Designing a nanobody against an Acidianus tRNA intron endonuclease domain

The starting design is a nanobody that sits across helices and neighbouring loops of its target, a tRNA intron endonuclease catalytic domain-containing protein from Acidianus.

Target sequence: MTETKVEELLTKIMSSKISEKDLQELQAIYSNDKNFWNKISVVIDLRLRSKKAKISSKVDNLIYLYDSSGKVIGIVIIYNENEPLKINEIFKFIEIAKSSNVDAYLAIIDKYGDITYYNLSEVSLSKG

Starting nanobody: EVQLVESGGGLVQAGGSLRLSCVASGIGASMLALAWYRQPPGNERDWVATIIRGVPSYADSVKGRFTVSRDNAKNTLYLQMNSLEPEDTATYYCWDYYGEIWGQGTLVTVSS

In silico complex, binder last:
């Protein structure tokens, strides 16, 4: 699966142009990626808010945010409201953001599909 | 886990209308990505309509006649079927892309 194929399918979803052939291609993707629909939902929501967002092909459960020049300015990690927060995963995520000099966000999808974003870059956590 | 239960099927005259419902229940039920499929007698299951994050797409055979919609507060997916034709006769299933779960189906029979 390439970034180009995922982007093509995303564009068709957002423009009401999904065909049966496209659904077969989607099935191959989501059958092998349990987080795919969460990632798609967050990317669509961000794009409706006029943000440049893309699903990471390299890091699981990660969304990249870009500025107008194409520079990565943020990363987003996603949880469902029914999912327990994995503190060690979130801590590593914040460390990656700091080492990459980008903002860190947490997106939580509720049972109705509404998404709440938290800016983790402004949170200081102490660990012993 | 998640269950999908369709209802609203029945016998209807050609040219008529029918509204199908699919209620999602159970822990983790969501309305993120859902679809309607149908299986005509003796045939394979065919795609009818998909709704992903509120954006619908339709098979060519139903465009302009069928409308998919959802009510998140009721965890319910709808299929409004207008101008029904005998070729629309099928068992209609809802499908949850997220949970990869089928409903049990509701039969629609369109008489000429």
């Amino acid at each position: 699966m390439t970034e180009t194929k995922v982007e093509e399918l995303l564009t068709k979803i957002m423009s009401s142009k999904i065909s049966e052939k496209d659904l077969q291609e989607l099935q191959a993707i989501y059958s092998n990626d349990k987080n795919f629909w969460n990632k798609i939902s967050v990317v669509i929501d961000l794009r409706l808010r006029s943000k440049k967002a893309k699903i990471s092909s390299k890091v699981d459960n990660l969304i990249y945010l870009y500025d107008s020049s194409g520079k990565v300015i943020g990363i987003v990690i996603i949880y469902n409201e029914n999912e327990p927060l994995k503190i060690n995963e979130i801590f590593k995520f914040i460390e990656i953001a700091k080492s990459s000099n980008v903002d860190a966000y947490l997106a939580i999808i509720d049972k109705y599909g509404d998404i709440t974003y938290y800016n983790l870059s402004e949170v200081s956590l102490s660990k012993g | 886990e998640v269950q999908l239960v369709e209802s609203g099927g029945g016998l209807v005259q050609a040219g008529g209308s029918l509204r199908l419902s699919c209620v999602a229940s159970g822990i983790g039920a969501s309305m993120l990505a859902l679809a309607w499929y149908r299986q005509p007698p003796g045939n394979e299951r065919d795609w009818v309509a998909t709704i992903i994050r509120g954006v619908p797409s339709y098979a060519d055979s139903v465009k302009g006649r069928f409308t998919v919609s959802r009510d998140n507060a009721k965890n319910t997916l709808y299929l409004q079927m207008n101008s029904l034709e005998p070729e629309d006769t099928a068992t209609y299933y809802c499908w949850d892309y997220y949970g990869e779960i089928w409903g049990q189906g509701t039969l629609v029979t369109v008489s000429s």

Residues are numbered sequentially along each chain, without an antibody scheme. The binder's A33 (CDR1), I52 (CDR2), and Y97 and Y98 (CDR3) gather around target W37. CDR2 also hydrogen-bonds to target S16 and I18, while framework W47 rests on target S19, E20 and L23. All structures and binding effects here are computed estimates, presumably sensible but not measured. Each variant mutates the best design so far and is compared with it.

1. In CDR2, V55 touches target M14 and S16, and S57 hydrogen-bonds to the target's I18 backbone; G28 in CDR1 grazes target N82. Is G28H with V55D and S57D likely to harm binding? Yes, likely very harmful. No reliable pose emerges. Burying two negative charges may be costly, but the mutations cannot be judged separately.

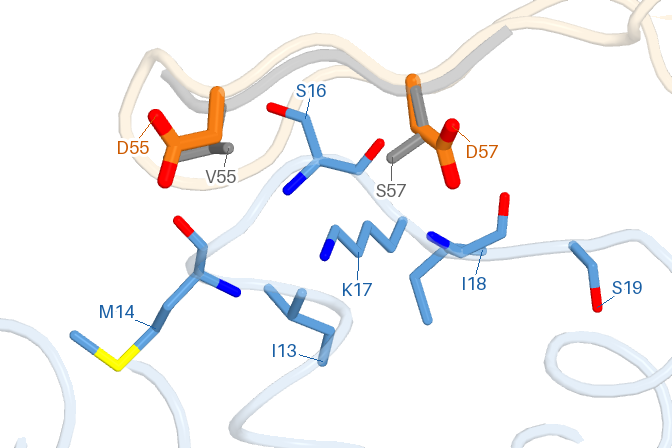
V55D and S57D, overlaid on the earlier pose near target M14, S16 and I18, with old side chains gray, new ones orange and target residues blue. The close-ups each come from a single predicted structure, whose polar contacts are dashed; the description keeps to bonds found in a majority of the models.

2. S30 in CDR1 only brushes target K111. True or false: S30H makes a weaker binder? False; predicted binding barely shifts. Histidine skims target N80, D110 and K111, apparently adding little, and is not kept.

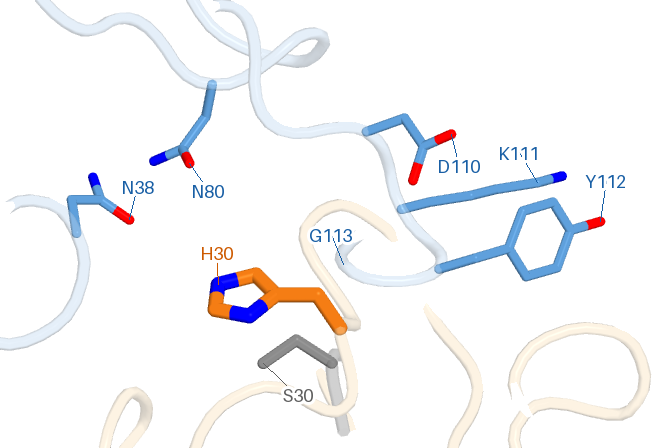
S30H near target N80, D110 and K111.

3. I52 lies against target I13 and W37. Would I52L compromise the binder's hold? Yes, it likely would. Leucine meets the same partners, but binder S57 and N72 lose hydrogen bonds to the target backbone, despite gains elsewhere. Isoleucine's branching may seat the loop better.

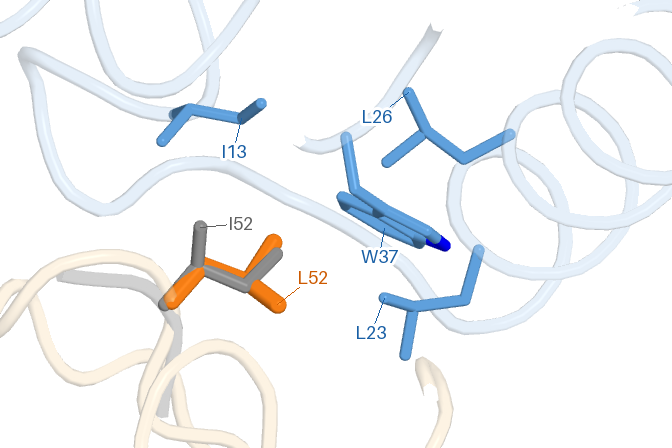
I52L beside target I13 and W37.

4. In CDR3, Y97 contacts target L23, Y30 and W37, and E100 contacts target Y30; binder S30 lies near target K111. In your view, do S30N, Y97R and E100K make the binder stick better? No, predicted binding is much worse. R97 forms a salt bridge with target E20, but neither new CDR3 residue rests on target Y30, and binder I52 leaves target W37. The charge pair probably cannot replace that aromatic packing.

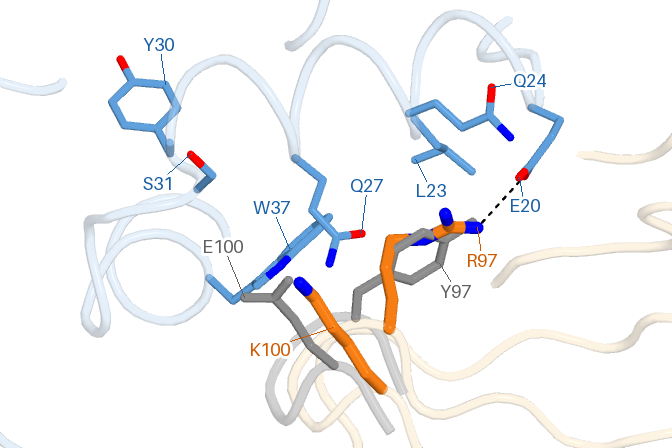
Y97R and E100K near target E20, Q27, Y30 and W37.

5. L32 in CDR1 touches target I109, I52 touches target I13 and W37, and Y98 meets target W37 and N80. Plainly, do L32I, I52G and Y98L help or harm? They are predicted to harm binding greatly, and the binder cannot be placed with confidence. Glycine removes a central hydrophobic side chain, a plausible but unisolated cause.

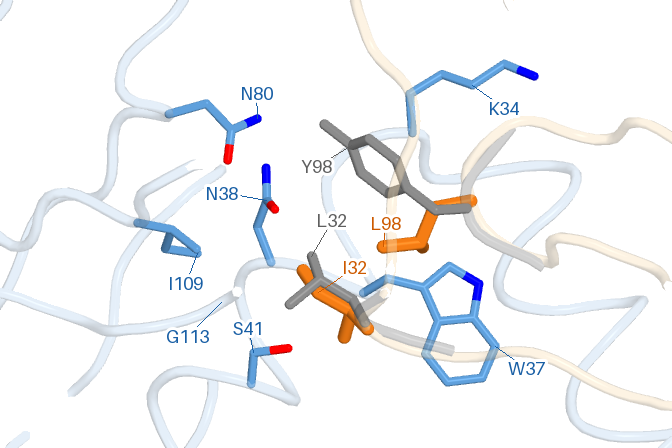
Y98L and L32I, overlaid on the earlier pose near target W37, N80 and I109.

6. T50 in CDR2 just reaches target L23. What happens if we go with T50S? Modelled binding gets weaker. Serine keeps that faint touch, so local contacts do not explain the drop, though binder S57 and N72 again lose their bonds to the target backbone.

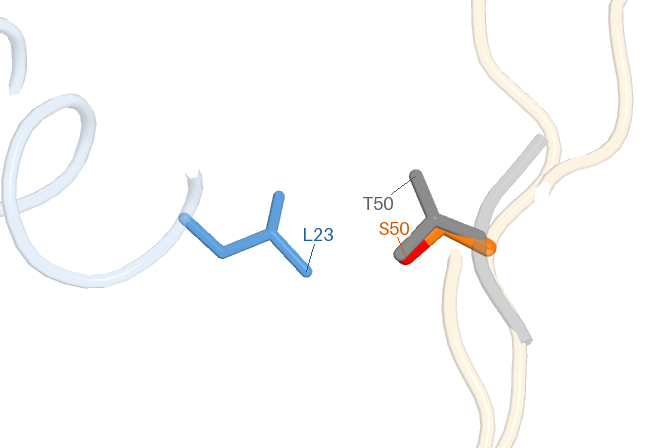
T50S beside target L23.

7. R53 in CDR2 lies along target S41 and I44 and forms a salt bridge with D45. M31 in CDR1 grazes target K111, and S57 bonds to target I18. Are M31Q, R53S and S57V likely to be harmful? Yes, likely severely so. S53 gains a bond to the target's S41 backbone but lacks the salt bridge. Valine cannot make S57's side-chain hydrogen bond, and binder P56 loses its bond to target S16, so loosening this edge may contribute.

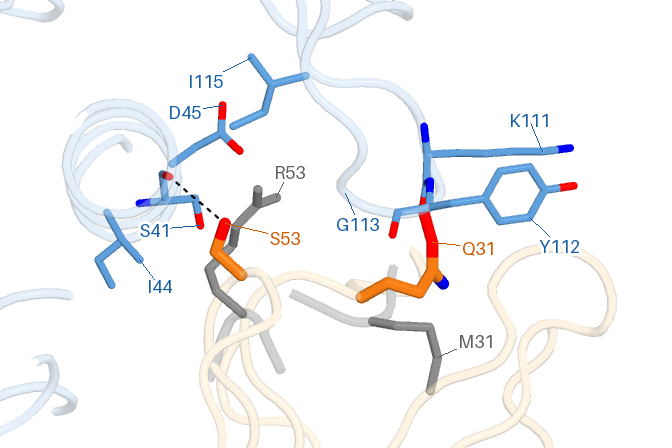
R53S and M31Q near target S41, D45 and K111.

8. Y98 leans on target W37 and hydrogen-bonds to N80. True or false: Y98Q weakens the binder? False; computed binding is about the same. Glutamine bonds to target N38 instead, and binder E100 to target S31, perhaps an even trade. The starting design stays.

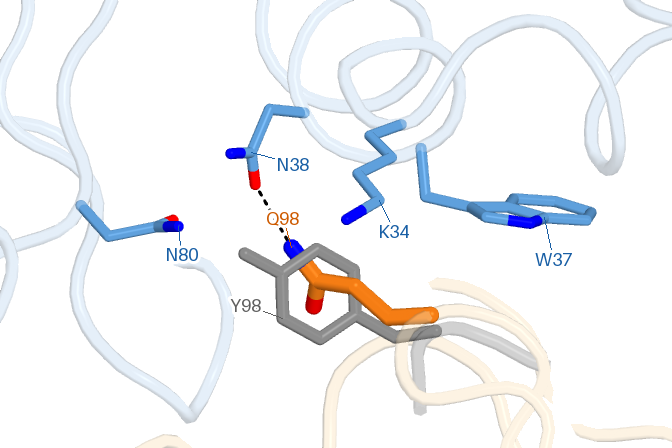
Y98Q near target W37, N38 and N80.

9. Besides contacting target S41, I44 and D45, R53 bonds to the target's G113 backbone. Would R53T compromise the hold? Unlikely; the hold would probably tighten. Threonine keeps only the S41 contact, but binder M31 and N75 engage target Y112, and Y98 bonds to target N38. A compact residue may let the neighbouring loops settle, outweighing the salt bridge. R53T is carried forward.

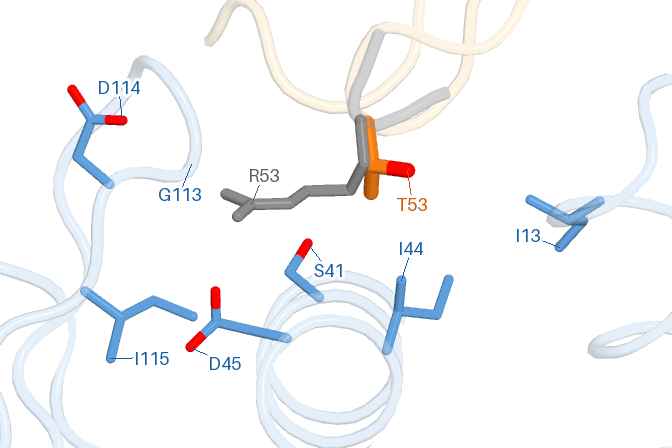
R53T near target S41, I44 and D45.

10. L32 now touches target W37 and I109. Would you say L32K makes the binder stick better? No, it worsens predicted binding. Lysine bonds to target N38 and contacts I109, K111 and G113, while binder Y97, Y98 and E100 each lose a hydrogen bond. In this setting it may unsettle CDR3.

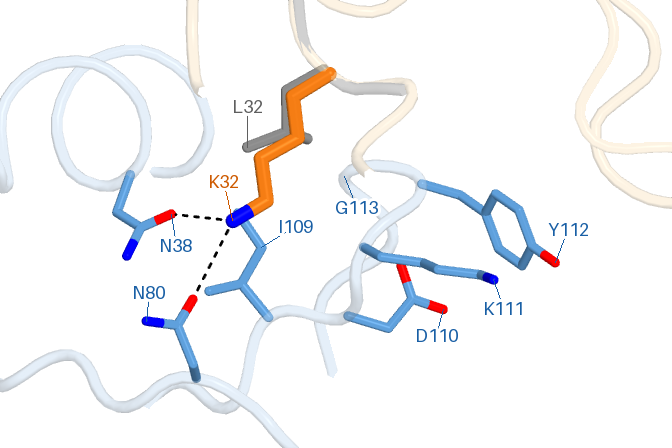
L32K near target N38, I109 and K111.

11. L32 rests on target W37 and I109, T53 on target S41, and Y98 bonds to target N38 and N80. Do L32I, T53Y and Y98F help or harm? They harm predicted binding by a wide margin. I32 shifts to target K111 and G113, Y53 reaches target I44 and G113, and F98 loses both asparagine bonds. Binder S57 also leaves target I18, suggesting that the combination displaces CDR2.

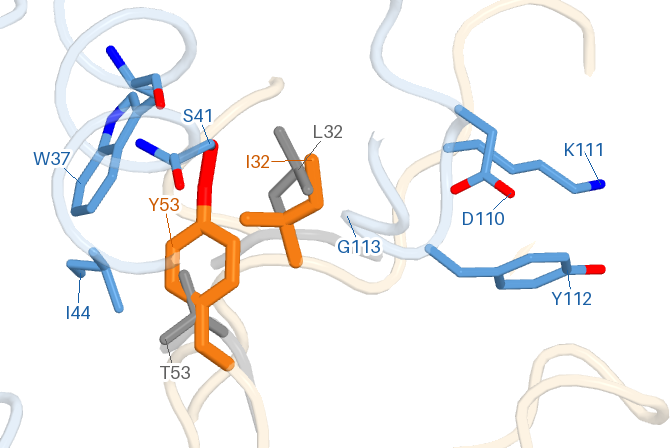
L32I and T53Y near target W37, I44 and G113.

12. S30 brushes target K111, M31 lies against target Y112, and P56 bonds through its backbone to target S16. What happens with S30N, M31L and P56A? Binding is expected to weaken. N30 settles on target K111 and A56 keeps the backbone bond, but target Y112 loses contact with binder positions 31 and 75. That loss, or giving up proline's rigidity, could be responsible.

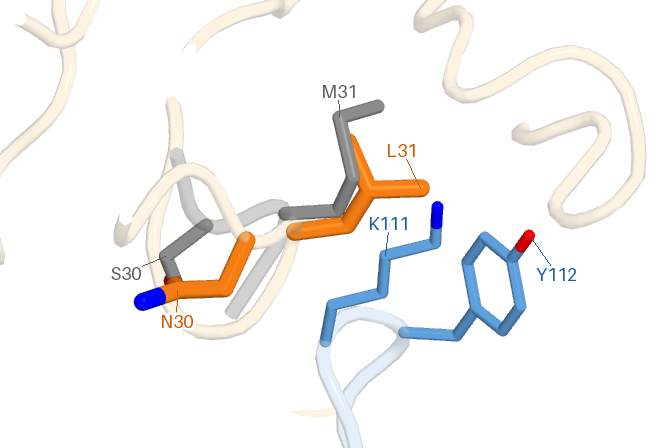
M31L and S30N beside target K111 and Y112.

13. With T53 in place, S30 still only skims target K111. Is S30H likely to be harmful here? No, likely neutral. Histidine presses against K111, while binder Y98 loses its bonds to target N38 and N80, possibly cancelling the gain. The best design so far is unchanged.

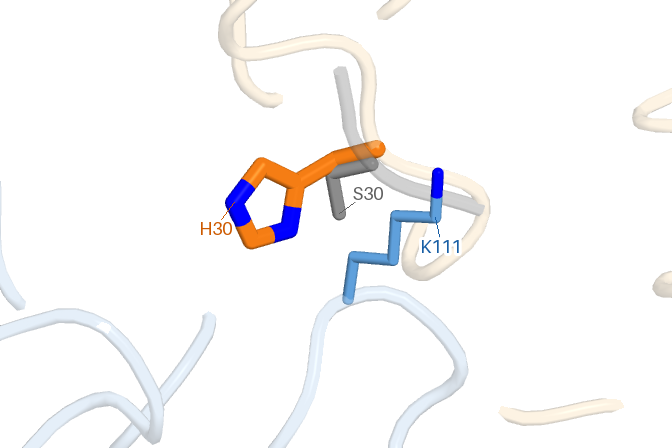
S30H beside target K111.

14. V55 now touches target S16, and S30 remains near target K111. True or false: S30H with V55F makes a weaker binder? False, it is predicted to become stronger. H30 meets target K111, and F55 spans target I13, M14 and L48. Since S30H alone is neutral, the ring covering this hydrophobic patch probably supplies the gain. Both mutations are kept.

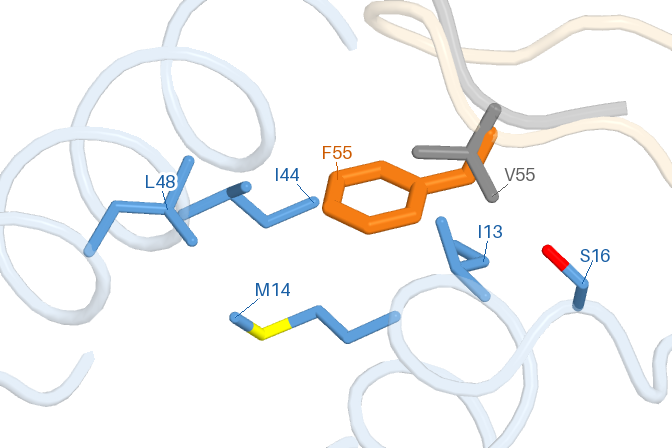
V55F near target I13, M14 and L48.

15. L32 contacts target I109, while G54 in CDR2 and G99 in CDR3 have no lasting partners. Would L32K, G54K and G99R compromise the hold? Unlikely; it would probably tighten, and all three are kept. K32 lies on target W37 and I109 and bonds to N38 and N80. K54 reaches target L48, F55 adds target I44, and R99 makes no stable contact. Lysine's hydrocarbon stem and polar tip may suit the mixed surface facing position 32, but L32K alone scored as a setback earlier, so no single mutation earns the credit.

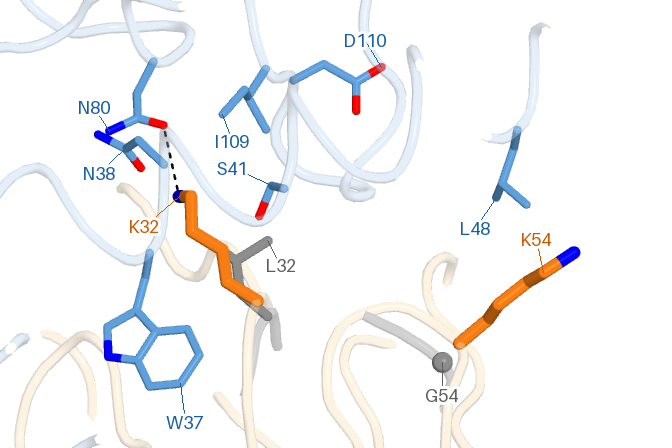
L32K and G54K near target W37, N38, L48 and N80.

16. K32 touches target W37, I109, N38 and N80, P56 bonds to target S16, and Y98 meets target W37 and N80. Do you think K32L, P56D and Y98K make the binder stick better? No, modelled binding is worse. L32 finds no steady partner, D56 keeps the backbone bond, and K98 retains only target W37. Releasing both target asparagines is a plausible cause.

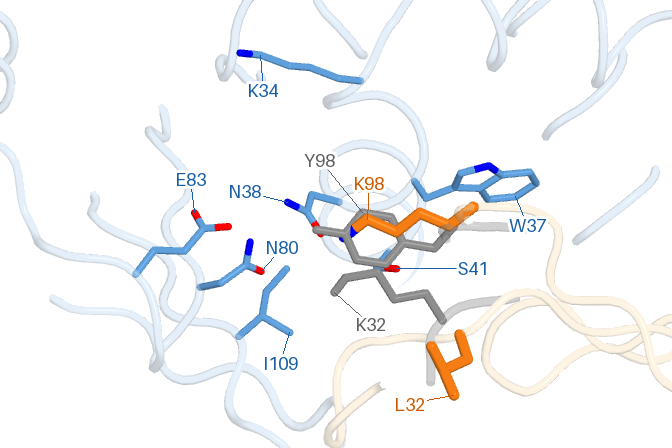
K32L and Y98K near target W37, N38 and N80.

The best design overall is variant 15, carrying S30H, L32K, R53T, G54K, V55F and G99R. It is predicted to bind far better than the start, with a confidently modelled interface.

Final nanobody: EVQLVESGGGLVQAGGSLRLSCVASGIGAHMKALAWYRQPPGNERDWVATIITKFPSYADSVKGRFTVSRDNAKNTLYLQMNSLEPEDTATYYCWDYYREIWGQGTLVTVSS

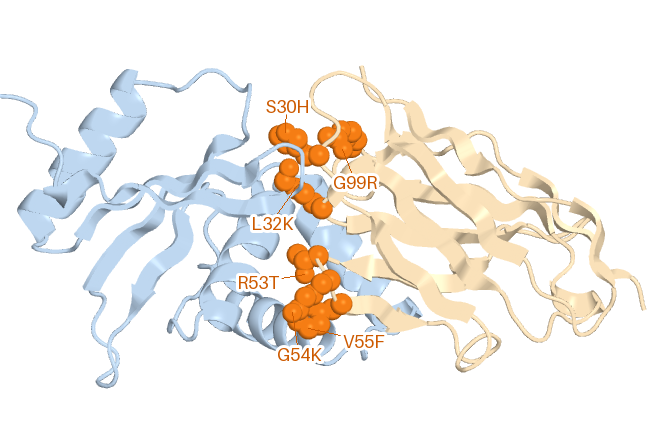
The final complex, with the target pale blue, the binder pale orange and side chains that differ from the start as orange spheres.

The predictions favor a binder that surrounds target W37 with A33, I52, Y97 and Y98, covers target Y30 with Y97 and E100, and keeps W47 against target L23. In CDR2 they favor threonine at 53, an aromatic ring at 55 for the hydrophobic patch, and P56 and S57 bonded to the target's S16 to I18 loop. Lysine at binder position 32, reaching target N38 and N80, is favored only in the combination that includes K54 and R99. Histidine at 30 and glutamine at 98 are tolerated. The predictions argue against even the conservative I52L and T50S, and against combinations that remove the side chain at 52, put aspartates at 55 to 57, or place positive charges at 97 and 100.